# Stepwise mutation of a nanobody against a YdhG-like domain

The target was a bacterial YdhG-like domain-containing protein.

Target sequence: MNQSNFQIIFNQLRTFLKKHENELIVKTDSEATYYLDSERVFQKNNKPYFFGSVSIKKNYVSYYLMPVYVFPELLDHISPELKKRMQGKSCFNFKTNDEELFEELGELTDQSFERFKKEGMI

Starting nanobody (numbered sequentially along the chain): EVQLVESGGGLVQPGGSLTLSCAASGFTFRNRGMAWYRQAPGKKRELVAAITPGGSTDYMDSVKGRFTISRDNAKNSVYLQMNSLRAEDTAVYYCARLGVLTARVRSWGQGTLVTVSS

Predicted starting complex, target first:
């Protein structure tokens, strides 16, 4: 198992979420999971909007970004290489360190954060 | 490591021409927008020209018709052809690597000095 490699990937990806933490709620912050909710809530059930998370899994590091599920047009211009890392509509999985893809994912995260702000979900 | 290395600056007379080159390494050049910025003494750094991965270009108004940005993906290089140079074009010129999803500058070169003087 490449647990030290996944920790390196996790630490890099966590920085993209952590950048926005002062305007969000840190629900989990451990060596293997970093999880952010908005302080805004659905009126229907009073549950917070999930923003994003990164977690070390058995076979990869998973990066969840809820705004791209809610507003799929955020994905219109991402590279084919980043799109290949998606599983489902809001998760990106990584087994190897790819600094160029991570830079792009950081850009997507910033755009996602600004979109949730624009829509009143943060 | 991303590197952007500018060359081709120098002293030129008004009305003259100069070609700037930027050699890029450490990233997938063909997928990135590139730009030239400049900074004259005492002024803020300003966008001069930008080029997309697909070759579409944009220019600041004062250089339209005089400057041409181009790229050579086989050589990982971006160029700025500067014609009809004027004293106000005197500046340090910087190559810039743009974001994949944004027009924000992610990396700068060291700069090359262009002086337009009699």
């Amino acid at each position: 198992m490449n647990q030290s490699n996944f920790q390196i990937i996790f630490n890099q990806l966590r920085t993209f979420l952590k950048k926005h933490e002062n305007e969000l709620i840190v629900k989990t912050d451990s060596e293997a999971t970093y999880y952010l909710d908005s302080e805004r809530v659905f009126q229907k059930n009073n549950k917070p909007y999930f923003f994003g998370s990164v977690s070390i899994k058995k076979n990869y590091v998973s990066y969840y970004l809820m705004p791209v599920y809610v507003f799929p047009e955020l994905l219109d211009h991402i590279s084919p290489e980043l799109k290949k890392r998606m599983q489902g509509k809001s998760c990106f999985n990584f087994k190897t360190n790819d600094e160029e893809l991570f830079e792009e994912l950081g850009e997507l995260t910033d755009q996602s954060f600004e979109r949730f702000k624009k829509e009143g979900m943060i | 490591e991303v590197q952007l290395v500018e060359s081709g600056g120098g002293l030129v007379q008004p009305g003259g021409s100069l070609t700037l080159s930027c050699a890029a390494s450490g990233f997938t050049f063909r997928n990135r927008g590139m730009a030239w910025y400049r900074q004259a003494p005492g002024k803020k750094r300003e966008l001069v020209a930008a080029i997309t991965p697909g070759g579409s270009t944009d220019y600041m108004d004062s250089v339209k018709g005089r400057f041409t940005i181009s790229r050579d993906n086989a050589k990982n290089s971006v160029y700025l052809q500067m014609n009809s140079l004027r004293a106000e074009d005197t500046a340090v010129y910087y190559c810039a690597r743009l974001g994949v999803l944004t027009a924000r500058v992610r990396s700068w070169g060291q700069g090359t000095l262009v002086t337009v003087s009699s």

All structures and binding outcomes described here were computed, and none rests on an affinity measurement.

## Step 1. p.Thr28Ser

The CDR1 mutation p.Thr28Ser left predicted binding essentially unchanged. The binder's Thr28 had hydrogen-bonded to target Glu100 through both backbone and side chain, whereas serine retained only the backbone bond. A small hydroxyl-bearing residue appeared sufficient, but the starting sequence remained the working design.

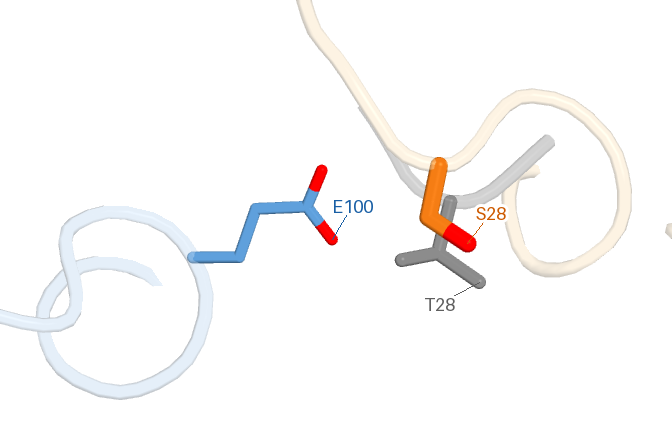
Close-up of p.Thr28Ser with target Glu100, showing the old side chain in gray, the new one in orange and the target in blue. In every panel, a dashed line is a polar contact in that particular model; the text follows the consensus of the predictions, so the two can differ.

## Step 2. p.Arg32Ser and p.Val100Leu

Together, p.Arg32Ser in CDR1 and p.Val100Leu in CDR3 were computed to be unfavorable. Arg32 had formed a salt bridge with target Glu103, while Val100 had rested against target Glu104 and made a backbone hydrogen bond to Glu107. The variant could not be placed reliably on the target and was dropped. Either the lost charge or the bulkier leucine could have been responsible.

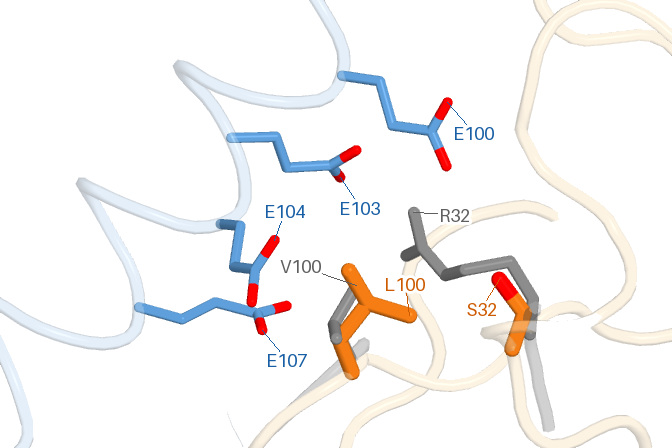
The mutations p.Arg32Ser and p.Val100Leu with target Glu100, Glu103, Glu104 and Glu107.

## Step 3. p.Phe27Val and p.Arg97His

With p.Phe27Val in CDR1 and p.Arg97His in CDR3, predicted binding was weaker. Phe27 had only grazed target Glu100, but Arg97 had formed a salt bridge with target Glu103. Histidine, shorter and mostly neutral, would be a poor substitute in that pairing. However, the rejected variant had no dependable bound model, and the two effects were not separated.

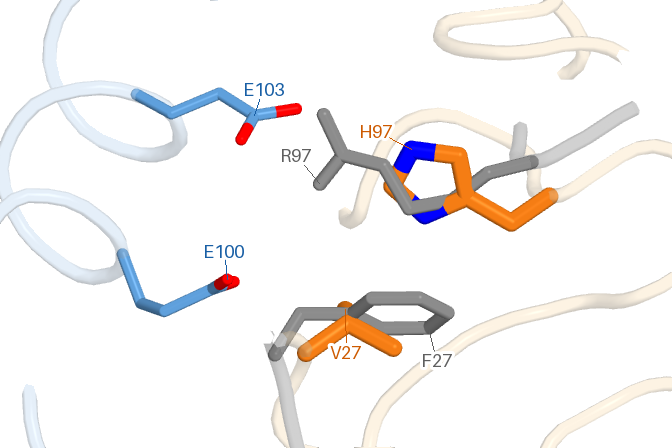
The mutations p.Phe27Val and p.Arg97His with target Glu100 and Glu103.

## Step 4. p.Arg32Asp

The single mutation p.Arg32Asp was computed to be unfavorable and was not kept. It put a negative charge where the binder's arginine had paired with target Glu103. No binding geometry emerged with confidence, so repulsion from this glutamate-rich helix remained an inference.

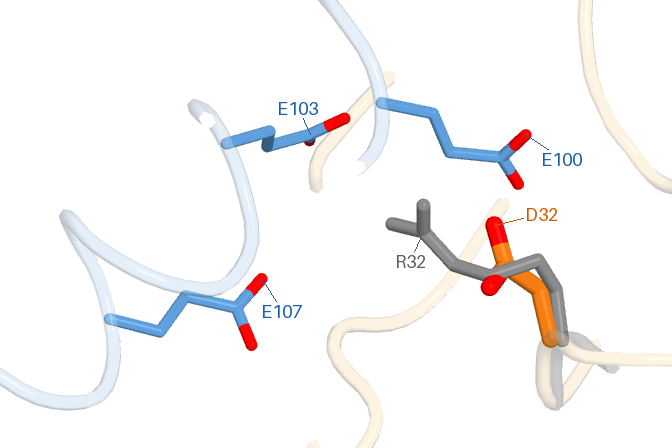
The p.Arg32Asp variant laid onto the earlier design's pose, with target Glu100, Glu103 and Glu107.

## Step 5. p.Leu101Thr

In CDR3, p.Leu101Thr weakened predicted binding. Leu101 had nestled between the target's loop residues His77 and Ile78 and its helical residues Glu104, Glu107, Leu108 and Gln111, with backbone hydrogen bonds to Glu107 and Gln111. The threonine variant lacked a reliable placement and was discarded. Its shorter, more polar side chain probably filled this partly hydrophobic site poorly.

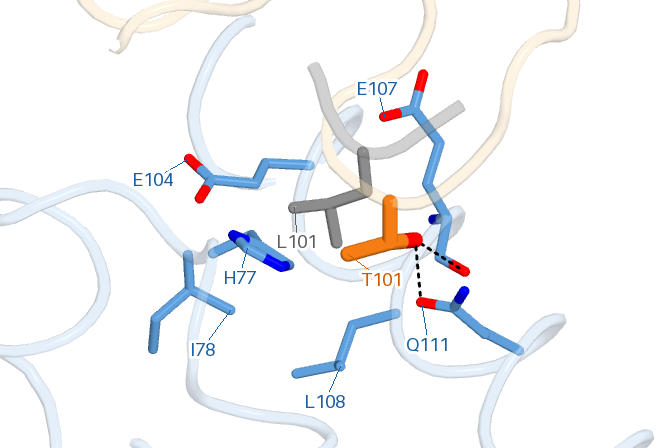
The mutation p.Leu101Thr with target His77, Ile78, Glu104, Glu107, Leu108 and Gln111.

## Step 6. p.Leu98Arg

The CDR3 mutation p.Leu98Arg was computed to be favorable and entered the working design. Neither leucine nor arginine made steady contact with the target from this position. New contacts appeared in CDR1 instead, where Arg30 formed a salt bridge and Asn31 a hydrogen bond, both with target Glu81. The arginine may have shifted the loops or complemented the acidic surface from a distance, but the contacts did not reveal how it acted.

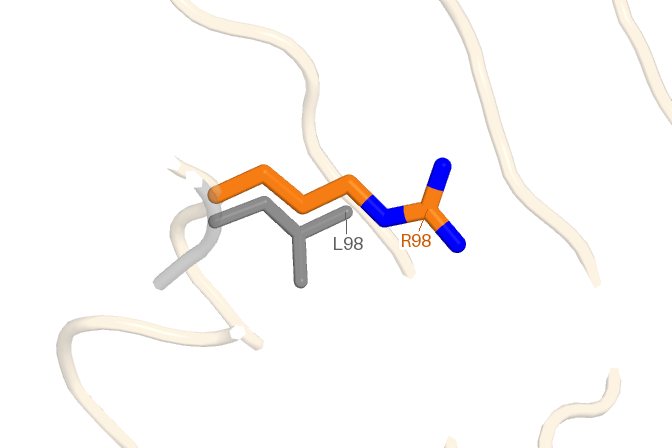
The mutation p.Leu98Arg, with no target residue near enough to be drawn.

## Step 7. p.Thr28Asn

After p.Thr28Asn, predicted binding was much weaker than for the working design. Thr28 had made two hydrogen bonds to target Glu100, whereas the variant yielded no trustworthy complex and was set aside. Since serine had been tolerated, polarity alone seemed insufficient here, and the larger amide may not have fitted beside the glutamate.

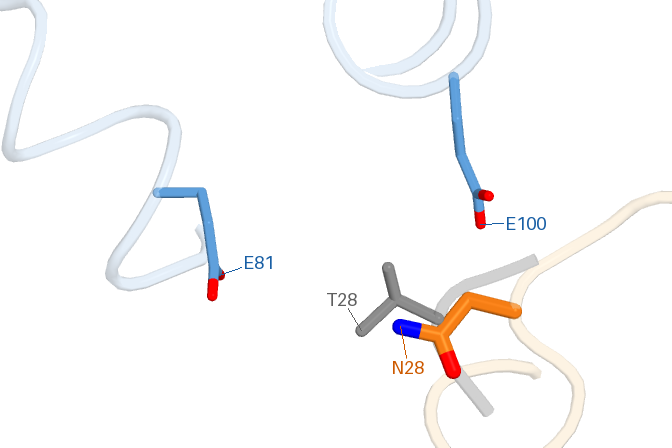
The mutation p.Thr28Asn with target Glu81 and Glu100.

## Step 8. p.Gly99His

Introducing p.Gly99His into CDR3 was computed to be strongly unfavorable. Gly99 had lightly brushed target Glu103 and Glu107, and the variant's position on the target was uncertain. An imidazole ring may have crowded the helix, or the loop may have needed a backbone shape that glycine adopts most easily. Glycine was retained.

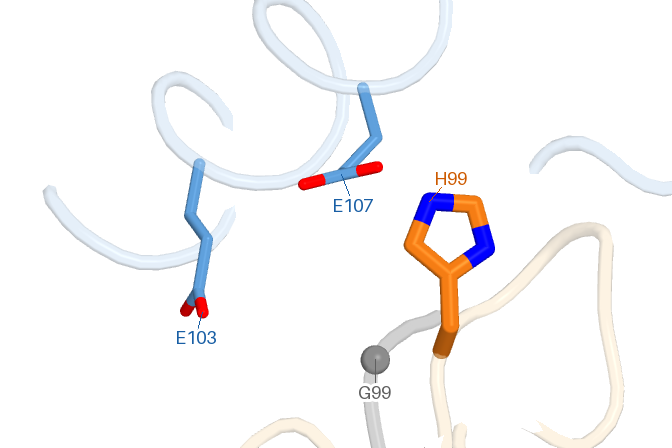
The mutation p.Gly99His with target Glu103 and Glu107.

## Step 9. p.Arg30Ser and p.Asp58Glu

Combining p.Arg30Ser in CDR1 with p.Asp58Glu in CDR2 made predicted binding far weaker, and neither was kept. Serine made no steady contact in place of the salt bridge between Arg30 and target Glu81. Binder position 58 had no lasting contact before or after. The lost salt bridge was therefore the likelier cause, although it was not tested alone.

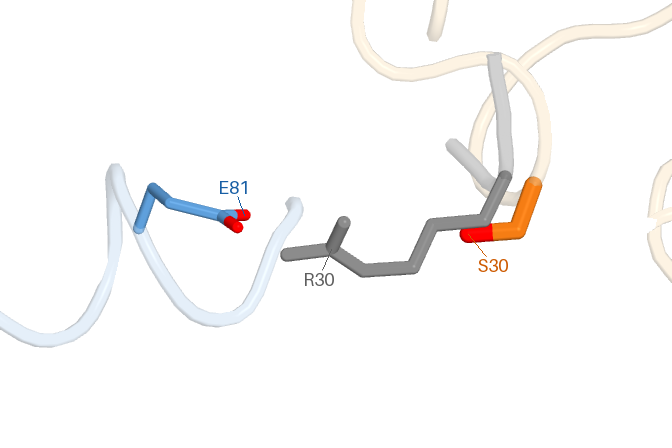
The mutation p.Arg30Ser with target Glu81.

## Step 10. p.Leu101Val

The mutation p.Leu101Val was computed to be highly unfavorable and was rejected. Valine preserved the backbone hydrogen bonds and still lay against target Ile78, Glu107 and Gln111, but it lost the packing with His77, Glu104 and Leu108. Elsewhere, binder Arg32 gained a salt bridge to target Glu107 and binder Val100 met target Ile78, without offsetting the loss. Hydrophobic character was apparently not enough without leucine's reach.

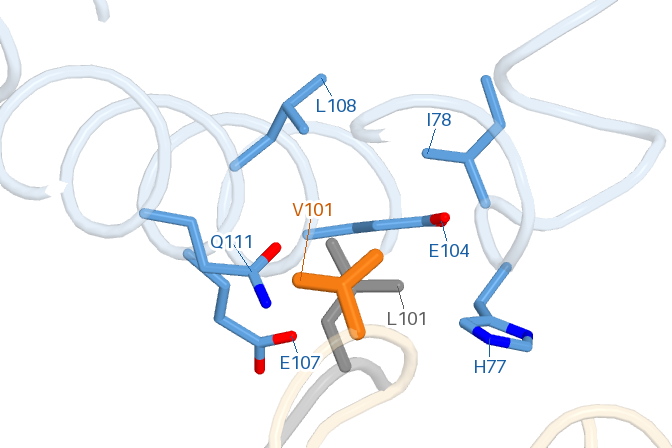
The mutation p.Leu101Val with target His77, Ile78, Glu104, Glu107, Leu108 and Gln111.

## Step 11. p.Arg30His and p.Gly99Tyr

The pair p.Arg30His and p.Gly99Tyr gave much weaker predicted binding. The first removed the arginine paired with target Glu81, and the second put a large ring where glycine had skimmed target Glu103 and Glu107. Both positions had featured in earlier losses, so either could have contributed. The variant had no credible bound arrangement, and the working design stayed as it was.

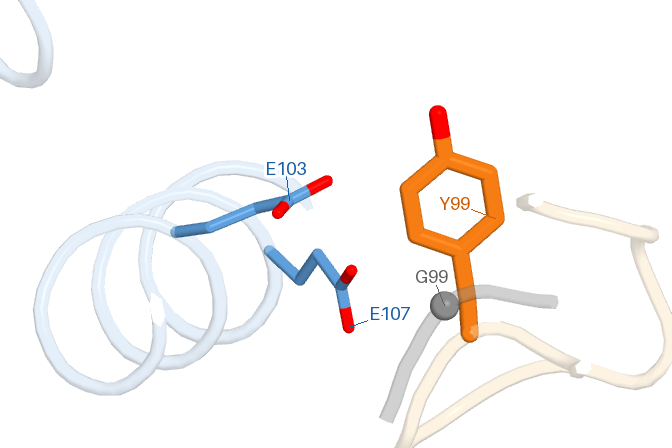
The mutation p.Gly99Tyr with target Glu103 and Glu107.

## Step 12. p.Arg106Tyr

With p.Arg106Tyr in CDR3, predicted binding was stronger, and the mutation was carried forward. In the working design, Arg106 had lain against target Glu103 and Glu107 and formed salt bridges with both. Tyrosine kept that packing and hydrogen-bonded to Glu107, while binder Thr102 gained its own hydrogen bond to the same glutamate. Exposed salt bridges often yield little net energy because water competes for the charges, so a rigid ring with a hydroxyl may have suited this helix face better.

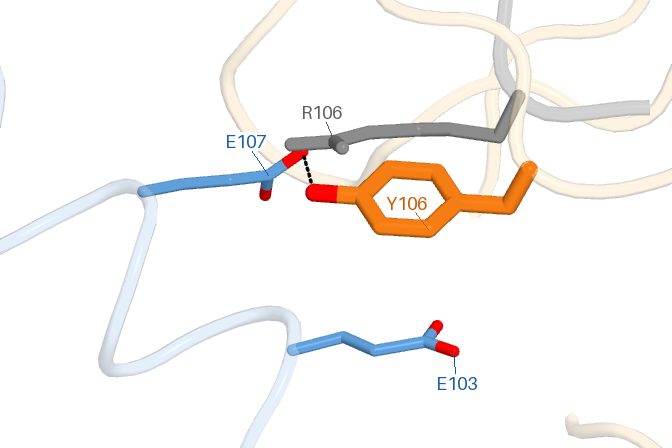
The mutation p.Arg106Tyr with target Glu103 and Glu107.

## Step 13. p.Arg32His and p.Ala103Pro

Jointly, p.Arg32His and p.Ala103Pro were computed to be favorable, and both joined the working design. Binder position 32 exchanged its salt bridge to target Glu103 for a hydrogen bond to target Glu100, suggesting that arginine was not essential there. Binder position 103, in CDR3, made no steady target contact as either alanine or proline. Proline may have stiffened the loop, but the gain could not be assigned to either mutation alone.

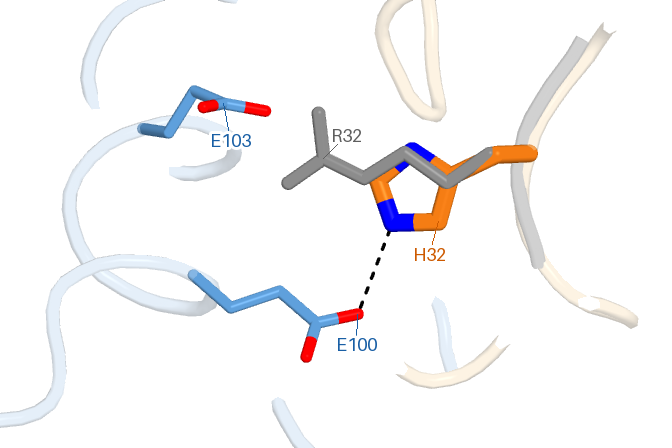
The mutation p.Arg32His with target Glu100 and Glu103.

## Step 14. p.Thr28Tyr

The mutation p.Thr28Tyr sharply weakened predicted binding and was not adopted. Thr28 had still held target Glu100 through two hydrogen bonds, whereas tyrosine's contacts could not be established. Alongside the serine and asparagine results, this suggested that the position had room only for a small side chain.

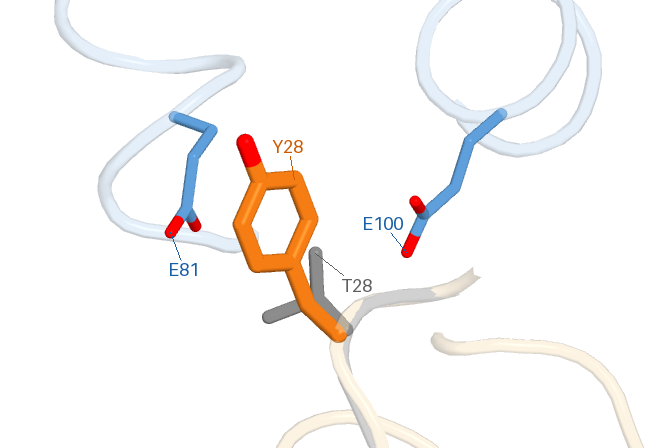
The p.Thr28Tyr variant laid onto the earlier design's pose, with target Glu81 and Glu100.

## Step 15. p.Leu101Asn

For p.Leu101Asn, the computed effect was strongly unfavorable, so leucine stayed. Leu101 had contacted target His77, Ile78, Glu104, Glu107 and Leu108, with backbone hydrogen bonds to Glu107 and Gln111. The variant gave no well-defined complex. Asparagine resembles leucine in shape, so the probable cost lay in burying a polar amide against the target's Ile78 and Leu108.

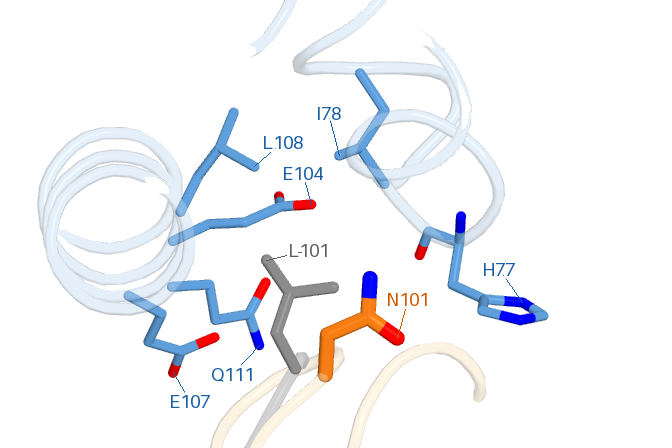
The mutation p.Leu101Asn with target His77, Ile78, Glu104, Glu107, Leu108 and Gln111.

## Step 16. p.Thr102Lys and p.Tyr106Lys

When p.Thr102Lys and p.Tyr106Lys were combined in CDR3, predicted binding was weaker. Both lysines preserved the earlier packing, and they formed salt bridges, Lys102 with target Asp110 and Lys106 with target Glu107. The hydrogen bonds from Thr102 and Tyr106 to Glu107 were lost. Flexible charged chains seemed a poor exchange for the two hydroxyl-bearing residues, although their separate effects were unknown. Neither mutation was kept.

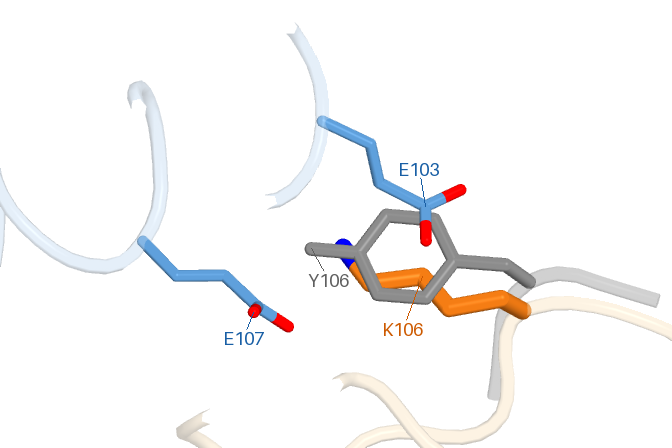
The mutation p.Tyr106Lys with target Glu103 and Glu107.

## Final design and predicted preferences

The best design was the working design from step 13, carrying p.Arg32His, p.Leu98Arg, p.Ala103Pro and p.Arg106Tyr. Its predicted binding was far stronger than that of the starting nanobody, and its interface was modelled with confidence.

Final sequence: EVQLVESGGGLVQPGGSLTLSCAASGFTFRNHGMAWYRQAPGKKRELVAAITPGGSTDYMDSVKGRFTISRDNAKNSVYLQMNSLRAEDTAVYYCARRGVLTPRVYSWGQGTLVTVSS

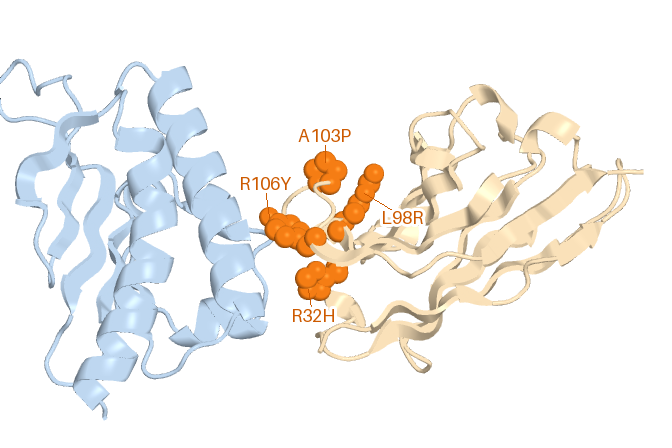
The whole final complex, with the target in pale blue, the binder in pale orange and the side chains that differ from the start as orange spheres.

The predictions favored a hydrophobic anchor supported by polar contacts to the target's glutamates. The anchor was binder Leu101, which reached from target His77 and Ile78 to the helix bearing Leu108, with binder Val100 packed alongside. Hydroxyl-bearing Thr102 and Tyr106 engaged target Glu107, and Arg97 paired with target Glu103. In CDR1, the favored arrangement had a small threonine or serine at position 28 and histidine at 32 facing target Glu100, with Arg30 and Asn31 facing target Glu81. Arg98 was favorable without steady contact, while His32 and Pro103 were supported only as a pair.

The predictions argued against shorter or polar residues at binder position 101, larger ones at 28, rings in place of Gly99 and aspartate at 32. Replacing Arg30 or Arg97 was also disfavored, though only in combined mutations. Despite the target's acidic surface, more salt bridges did not reliably mean stronger predicted binding, and side-chain fit appeared to matter at least as much as charge.